Substitutions in a minibinder against a Heimdallarchaeum OB domain-containing protein

A phenylalanine next to the end of the target chain offers a broad aromatic surface at one edge of the binding site. The target is an OB domain-containing protein from Heimdallarchaeum, and the binder is a 75-residue miniprotein. All structures and outcomes described here are computed predictions, and no binding has been measured.

Target sequence: MSISNFQKKVAYIEKQIDEISTMGNYCIVGEITKIEDNGFQLSDETGEIKVKVSEGSVYKELEEGNKVRIFGKIESELKIIKSDIIQKLHDLDLNLYRKMRIIEKSLFE

Starting binder sequence: MSKSERAMYDFALEIKNYGEKHGVSLKQSHKVVKTILFLFISGQPELAEKIDFPGFLKKDLSKIIKKLAEDLASQ

The binder's first helix lays Glu5, Met8, Tyr9, Leu13 and Lys16 along the target's terminal helix, between Leu96 and Phe108. Its second helix runs back from target Phe108, past Glu104, to the hydrophobic patch formed by Leu92, Leu96, Tyr97 and Met100. Each variant is made from the best design so far, called the incumbent, and compared with it. All substitutions are in the binder.

Changing Tyr9 to Leu is predicted to be harmless, but brings no gain. In the first helix, the tyrosine lies against target Ile103 and Leu107, whereas leucine reaches only Ile103, and binder Met8 also loses touch with Ile103. The ring seems dispensable, and the starting design remains the incumbent.

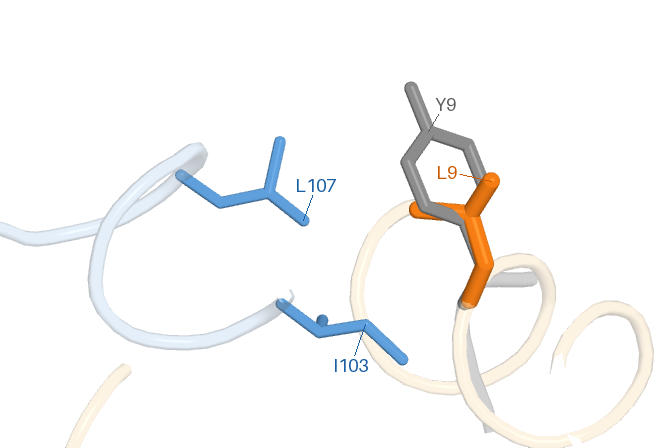
Tyr9 to Leu, with the old side chain in gray, the new one in orange, and target Ile103 and Leu107 in blue. Here and below, any dashes link polar atoms that lie close in one sampled model; the text goes by what most predictions agree on, which may be fewer bonds.

Glu5 to Ala with Leu57 to Asp leaves predicted binding about the same. Alanine still rests against target Lys99, as the glutamate does, and loop position 57 has no lasting contact with the target in either form. Neither substitution is kept.

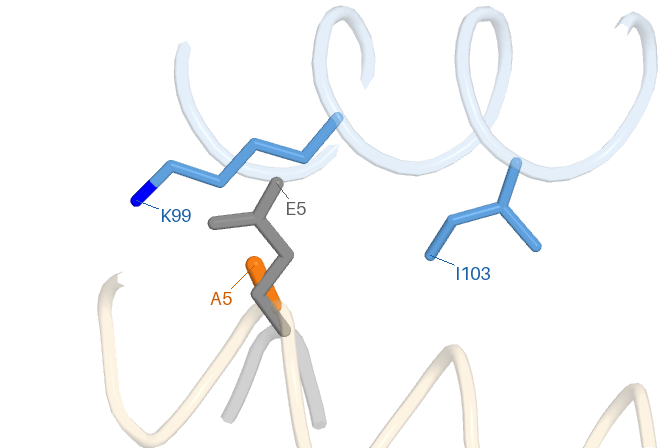
Glu5 to Ala, shown with target Lys99 and Ile103.

Ile41 to Met is predicted to weaken binding. From the second helix, isoleucine contacts target Leu92, Leu96, Tyr97 and Met100, and its backbone hydrogen-bonds to that of Asp93. Methionine loses that bond and the Leu92 contact; binder Phe38 also loses Leu92, although Met8 gains target Met100. A compact, branched side chain may seat this end of the helix better than a long, flexible one.

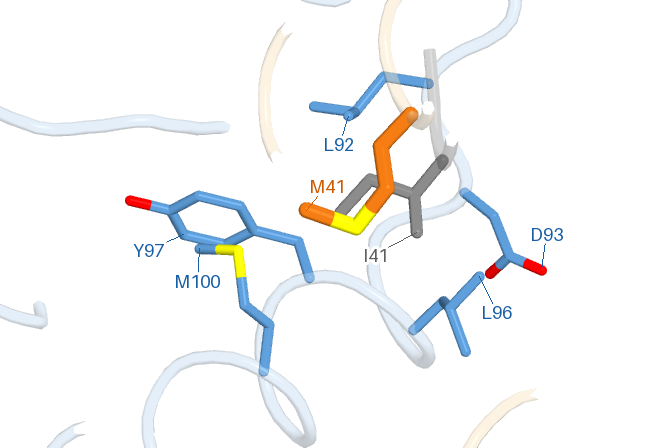
Ile41 to Met among target Leu92, Asp93, Leu96, Tyr97 and Met100.

The variant combining Ser4 to Gly with Ala12 to Leu comes out far behind in the prediction. Both sites are in the first helix, where Ser4 grazes target Leu96 and Ala12 just reaches Ile103, Leu107 and Phe108. The variant cannot be placed reliably on the target. Leucine may crowd the interface, or glycine may loosen the helix.

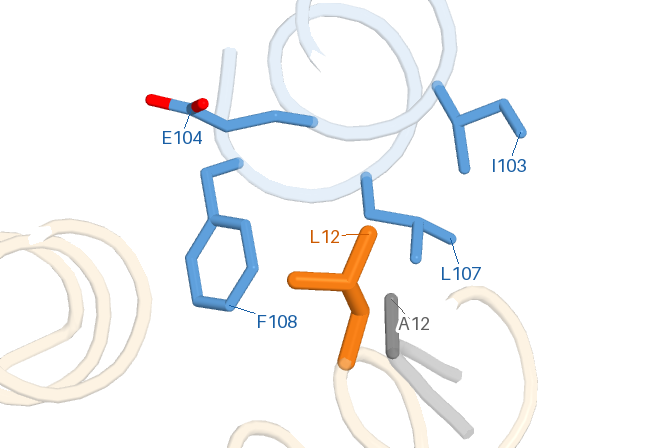
Ala12 to Leu beside target Ile103, Glu104, Leu107 and Phe108.

With His30 to Arg and Ile41 to Phe, predicted binding is much weaker. In the incumbent, His30 of the second helix hydrogen-bonds to target Glu104 and contacts Phe108 and Glu109. The variant has no dependable arrangement to compare with this. The methionine result makes bulk at position 41 a suspect, but this pair cannot separate the effects.

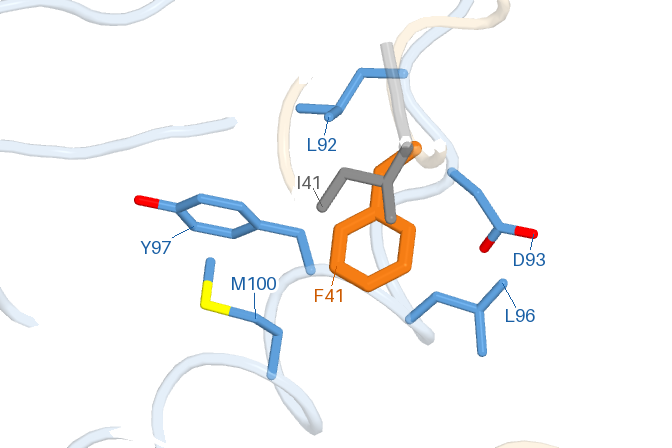
Ile41 to Phe, shown with target Leu92, Asp93, Leu96, Tyr97 and Met100.

Pairing Tyr9 to Glu with Ile41 to Phe is also predicted to be very harmful. A charge replaces the ring beside target Ile103 and Leu107, and the binder's placement is again uncertain. Phe41 is common to this variant and the previous one, which suggests that its rigid ring fits the hydrophobic patch poorly.

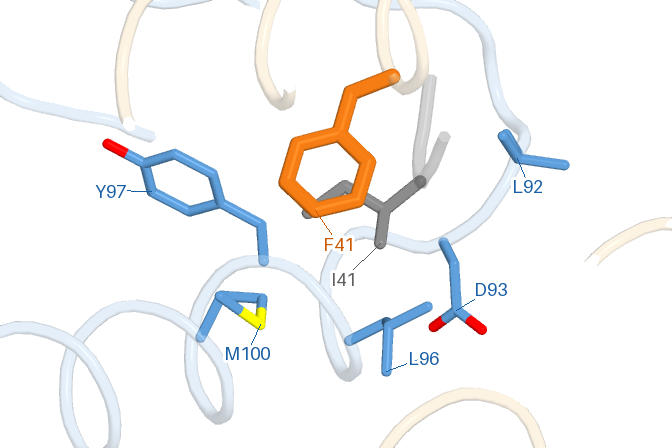
Ile41 to Phe in the variant that also has Tyr9 to Glu, near target Leu92, Leu96, Tyr97 and Met100.

Together, Ala12 to Lys, Lys34 to Arg and Phe38 to Leu are predicted to weaken binding greatly. In the incumbent's second helix, Lys34 forms salt bridges with target Glu14 and Glu104, while Phe38 lies against Arg69, Leu89, Leu92 and Tyr97. No trustworthy complex emerges for the variant. A long, charged residue in the nonpolar surroundings of position 12 is one plausible cause, though either other substitution could contribute.

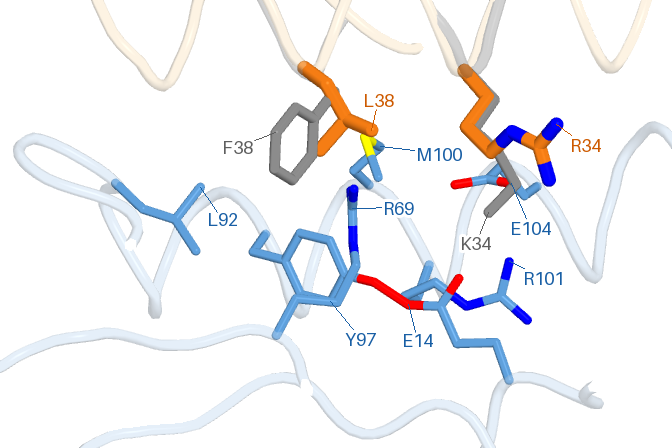
Lys34 to Arg and Phe38 to Leu, overlaid on the incumbent's pose, with target Glu14, Arg69, Tyr97, Arg101 and Glu104.

Lys34 to His is predicted to strengthen binding, and this variant becomes the incumbent. Lysine pairs with target Glu14 and Glu104 but brings its positive charge close to Arg101. Histidine hydrogen-bonds to both glutamates and, being mostly neutral, probably avoids that repulsion. Meanwhile, binder Met8 trades target Leu96 for Met100. Where a surface mixes charges, a neutral hydrogen-bonding group can suit it better than a charged one.

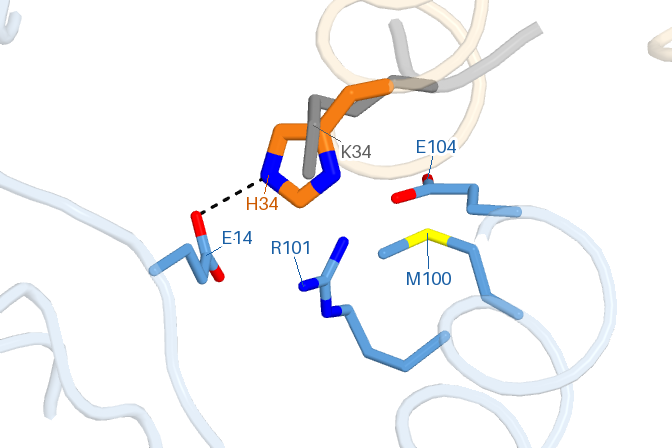
Lys34 to His among target Glu14, Met100, Arg101 and Glu104.

Met8 to Val, Tyr9 to Phe and Ile41 to Tyr give much weaker predicted binding. Val8 keeps target Ile103 but no longer reaches Lys99 or Met100, while Phe9 preserves the tyrosine's contacts. Tyr41 gives up target Leu92 and Tyr97 and sits against Leu96 and Met100, and binder Leu13 loses target Leu107. Shorter reach at position 8 and excess bulk at 41 may both matter.

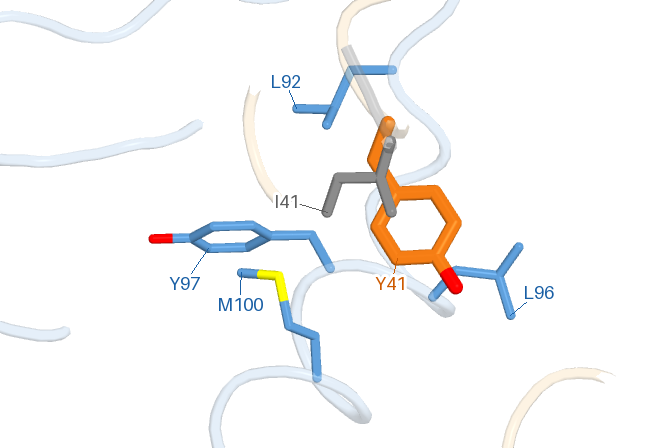
Ile41 to Tyr beside target Leu92, Leu96, Tyr97 and Met100.

Glu5 to Ala with Val33 to Ala comes out behind in the prediction. In this incumbent Glu5 forms a salt bridge with target Lys99, which alanine only brushes. Ala33, in the second helix, still meets target Phe108 but offers less nonpolar surface. Ala5 was tolerated earlier, which casts suspicion on position 33, although that comparison began from a design without the salt bridge.

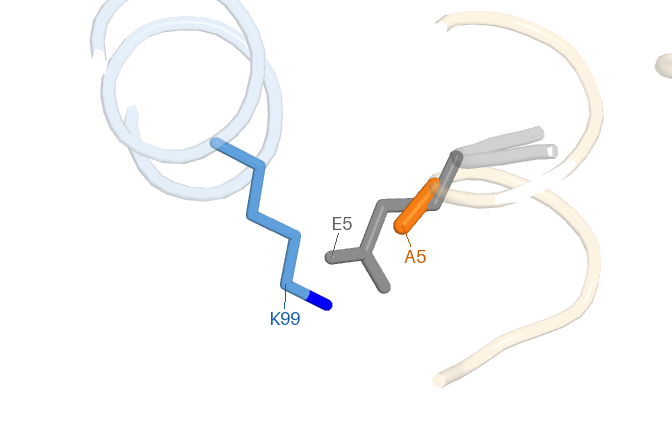
Glu5 to Ala next to target Lys99.

On its own, Glu5 to Asp is predicted to be harmful. The shorter acid retains both the packing and the salt bridge with target Lys99, while the distant hydrogen bond from binder His34 to target Glu14 disappears. The local contacts do not explain the result, but keeping the charge is evidently not enough.

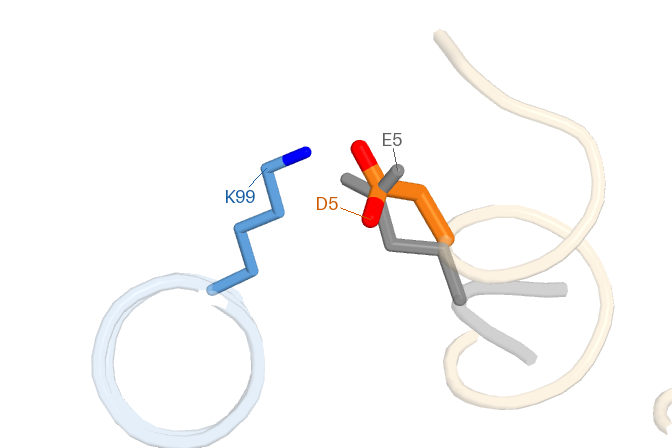
Glu5 to Asp next to target Lys99.

Predicted binding is far weaker with Glu5 to Leu and Ala12 to Glu. Leucine cannot form the salt bridge to target Lys99, and glutamate brings a charge toward Ile103, Leu107 and Phe108. Because the variant finds no reliable position on the target, the cost of burying that charge is only an inference, though it agrees with the earlier results for long side chains at position 12.

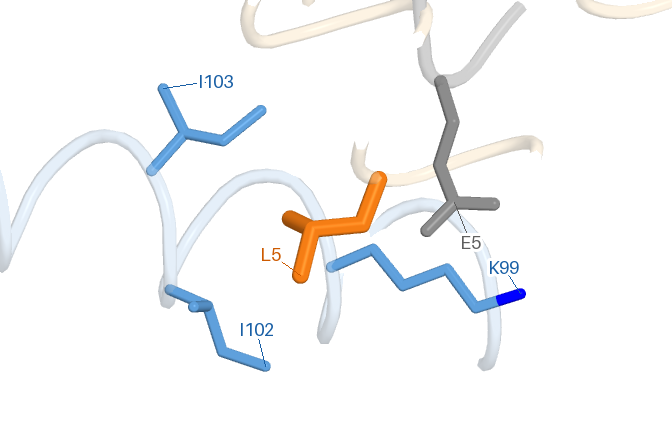
Glu5 to Leu, shown with target Lys99, Ile102 and Ile103.

Leu13 to Ile with Phe38 to Trp comes out level in the prediction, and the incumbent stands. Either residue at position 13 contacts target Leu107. Tryptophan keeps the phenylalanine's current partners, target Val29, Arg69, Leu89 and Tyr97, and adds Leu92. There appears to be room for a larger ring, with no evident reward.

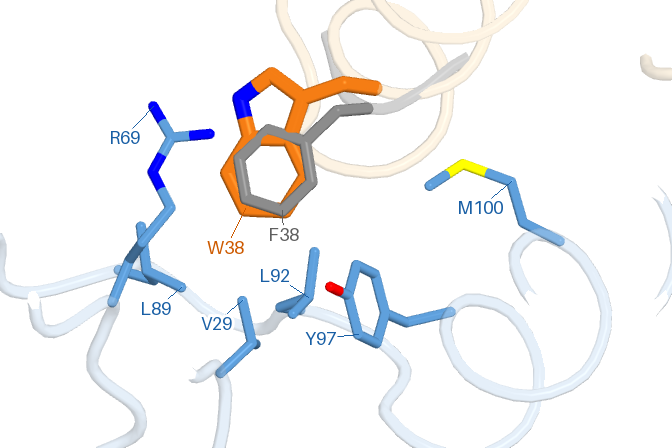
Phe38 to Trp among target Val29, Arg69, Leu89, Leu92, Tyr97 and Met100.

Phe38 to Met is predicted to be harmless, though not helpful, and is not kept. Methionine retains target Tyr97 and exchanges Val29, Arg69 and Leu89 for Leu92 and Met100, so one set of packing partners may substitute for another. Binder Glu5 loses its salt bridge and His34 its bond to target Glu14, suggesting that neither interaction is essential.

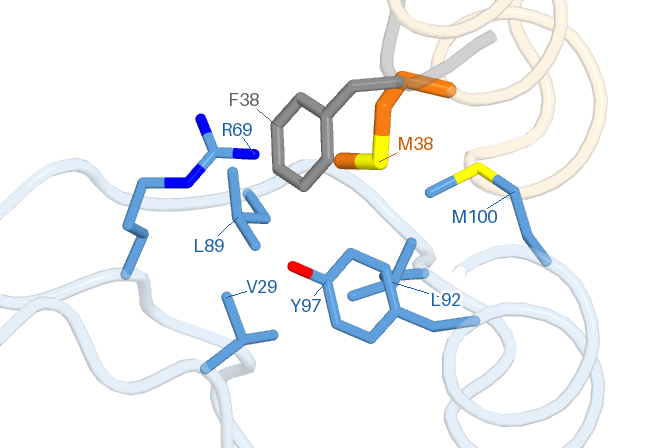
Phe38 to Met among target Val29, Arg69, Leu89, Leu92, Tyr97 and Met100.

Combining Leu13 to Phe, Phe38 to Met and Ser42 to Thr is predicted to weaken binding. Phe13 still meets target Leu107, Met38 contacts only Tyr97 and Met100, and Thr42, like serine, merely skims the target loop around Leu92. Binder Ile41 loses target Tyr97. Since Met38 alone is tolerated, the cost probably lies in the other substitutions or in the combination.

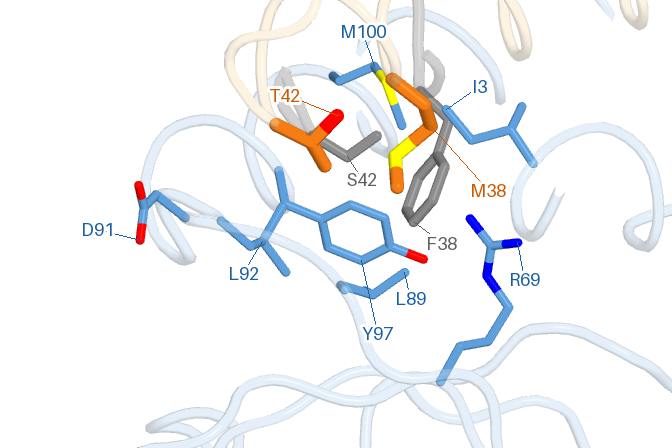
Phe38 to Met and Ser42 to Thr, with target Arg69, Leu89, Asp91, Leu92, Tyr97 and Met100.

His30 to Arg with Ile41 to Val comes out ahead in the prediction, and both substitutions pass into the incumbent. Arginine keeps the contact with target Phe108 and replaces a hydrogen bond to Glu104 with salt bridges to Glu104 and Glu109, despite lying near Arg101. Valine gives up target Leu92, keeps Leu96 and Tyr97, and restores the backbone hydrogen bond to Asp93 seen in the starting design. Binder His34 and Phe38 both gain contact with target Met100, perhaps because the helix settles closer. Neither substitution can take sole credit, but the earlier result for Arg30 with Phe41 now points more strongly to the phenylalanine.

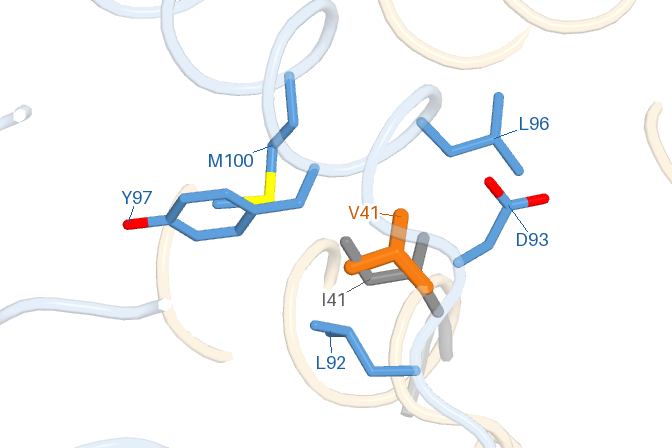
Ile41 to Val among target Leu92, Asp93, Leu96, Tyr97 and Met100.

Tyr9 to Glu makes little difference to predicted binding and is not carried forward. Like leucine before it, glutamate keeps target Ile103 and loses Leu107. This tolerance further implicates Phe41 in the earlier variant that paired it with Glu9.

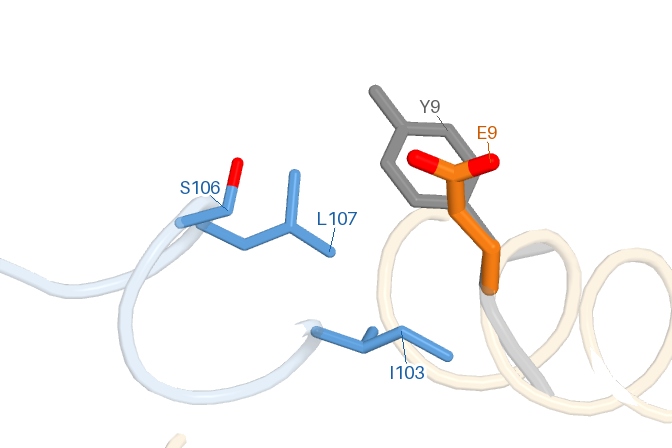
Tyr9 to Glu beside target Ile103, Ser106 and Leu107.

With Ala12 to Val, Lys31 to Glu and Ser42 to Asn, predicted binding is stronger, and the variant becomes the incumbent. Valine settles against target Ile103, Leu107 and Phe108, which alanine scarcely reaches. Asn42, at the end of the second helix, turns a glancing contact into hydrogen bonds with the backbone of target His90, Asp91 and Leu92. Position 31 makes no sustained contact before or after. Binder Glu5, Phe38 and Gln44 also gain target Ile103, Leu92 and His90, respectively. The snugger fit at position 12 and the amide at 42 are both plausible contributors, but neither is tested alone.

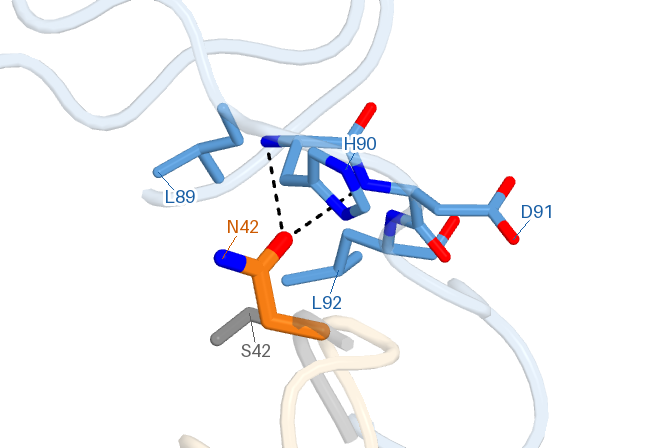
Ser42 to Asn beside target Leu89, His90, Asp91 and Leu92.

This incumbent is the best design overall, with a confidently modelled interface and predicted binding far stronger than at the start. It carries Ala12 to Val, His30 to Arg, Lys31 to Glu, Lys34 to His, Ile41 to Val and Ser42 to Asn.

Final binder sequence: MSKSERAMYDFVLEIKNYGEKHGVSLKQSREVVHTILFLFVNGQPELAEKIDFPGFLKKDLSKIIKKLAEDLASQ

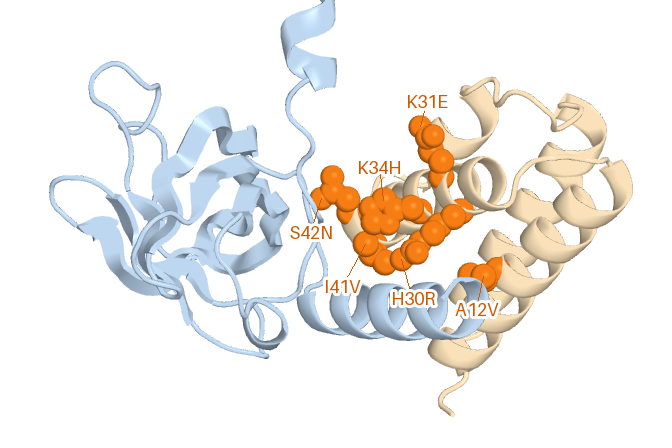
The whole final complex, with the target in pale blue, the binder in pale orange, and side chains that differ from the start as orange spheres.

The predictions favor a binder that covers the nonpolar face of the target's terminal helix with closely fitted side chains. Binder Val12, Leu26 and Val33 gather around target Phe108, Met8 and Leu37 cover target Met100, and Lys16 bonds to the backbone of target Leu107. Position 38 accepts several large hydrophobic residues, whereas positions 12 and 41 fare best in designs with a compact, branched valine. At the polar sites, the favored design has arginine at 30 for target Glu104 and Glu109, histidine at 34 amid the mixed charges around target Arg101, and asparagine at 42 for the backbone of the target loop. Position 9 is permissive.

The predictions argue against methionine or aromatic rings at binder position 41, long or charged residues at 12, and shortening Glu5 to Asp. Of these, only Met41 and Asp5 are tested singly; the other cautions rest on patterns that recur across combined substitutions.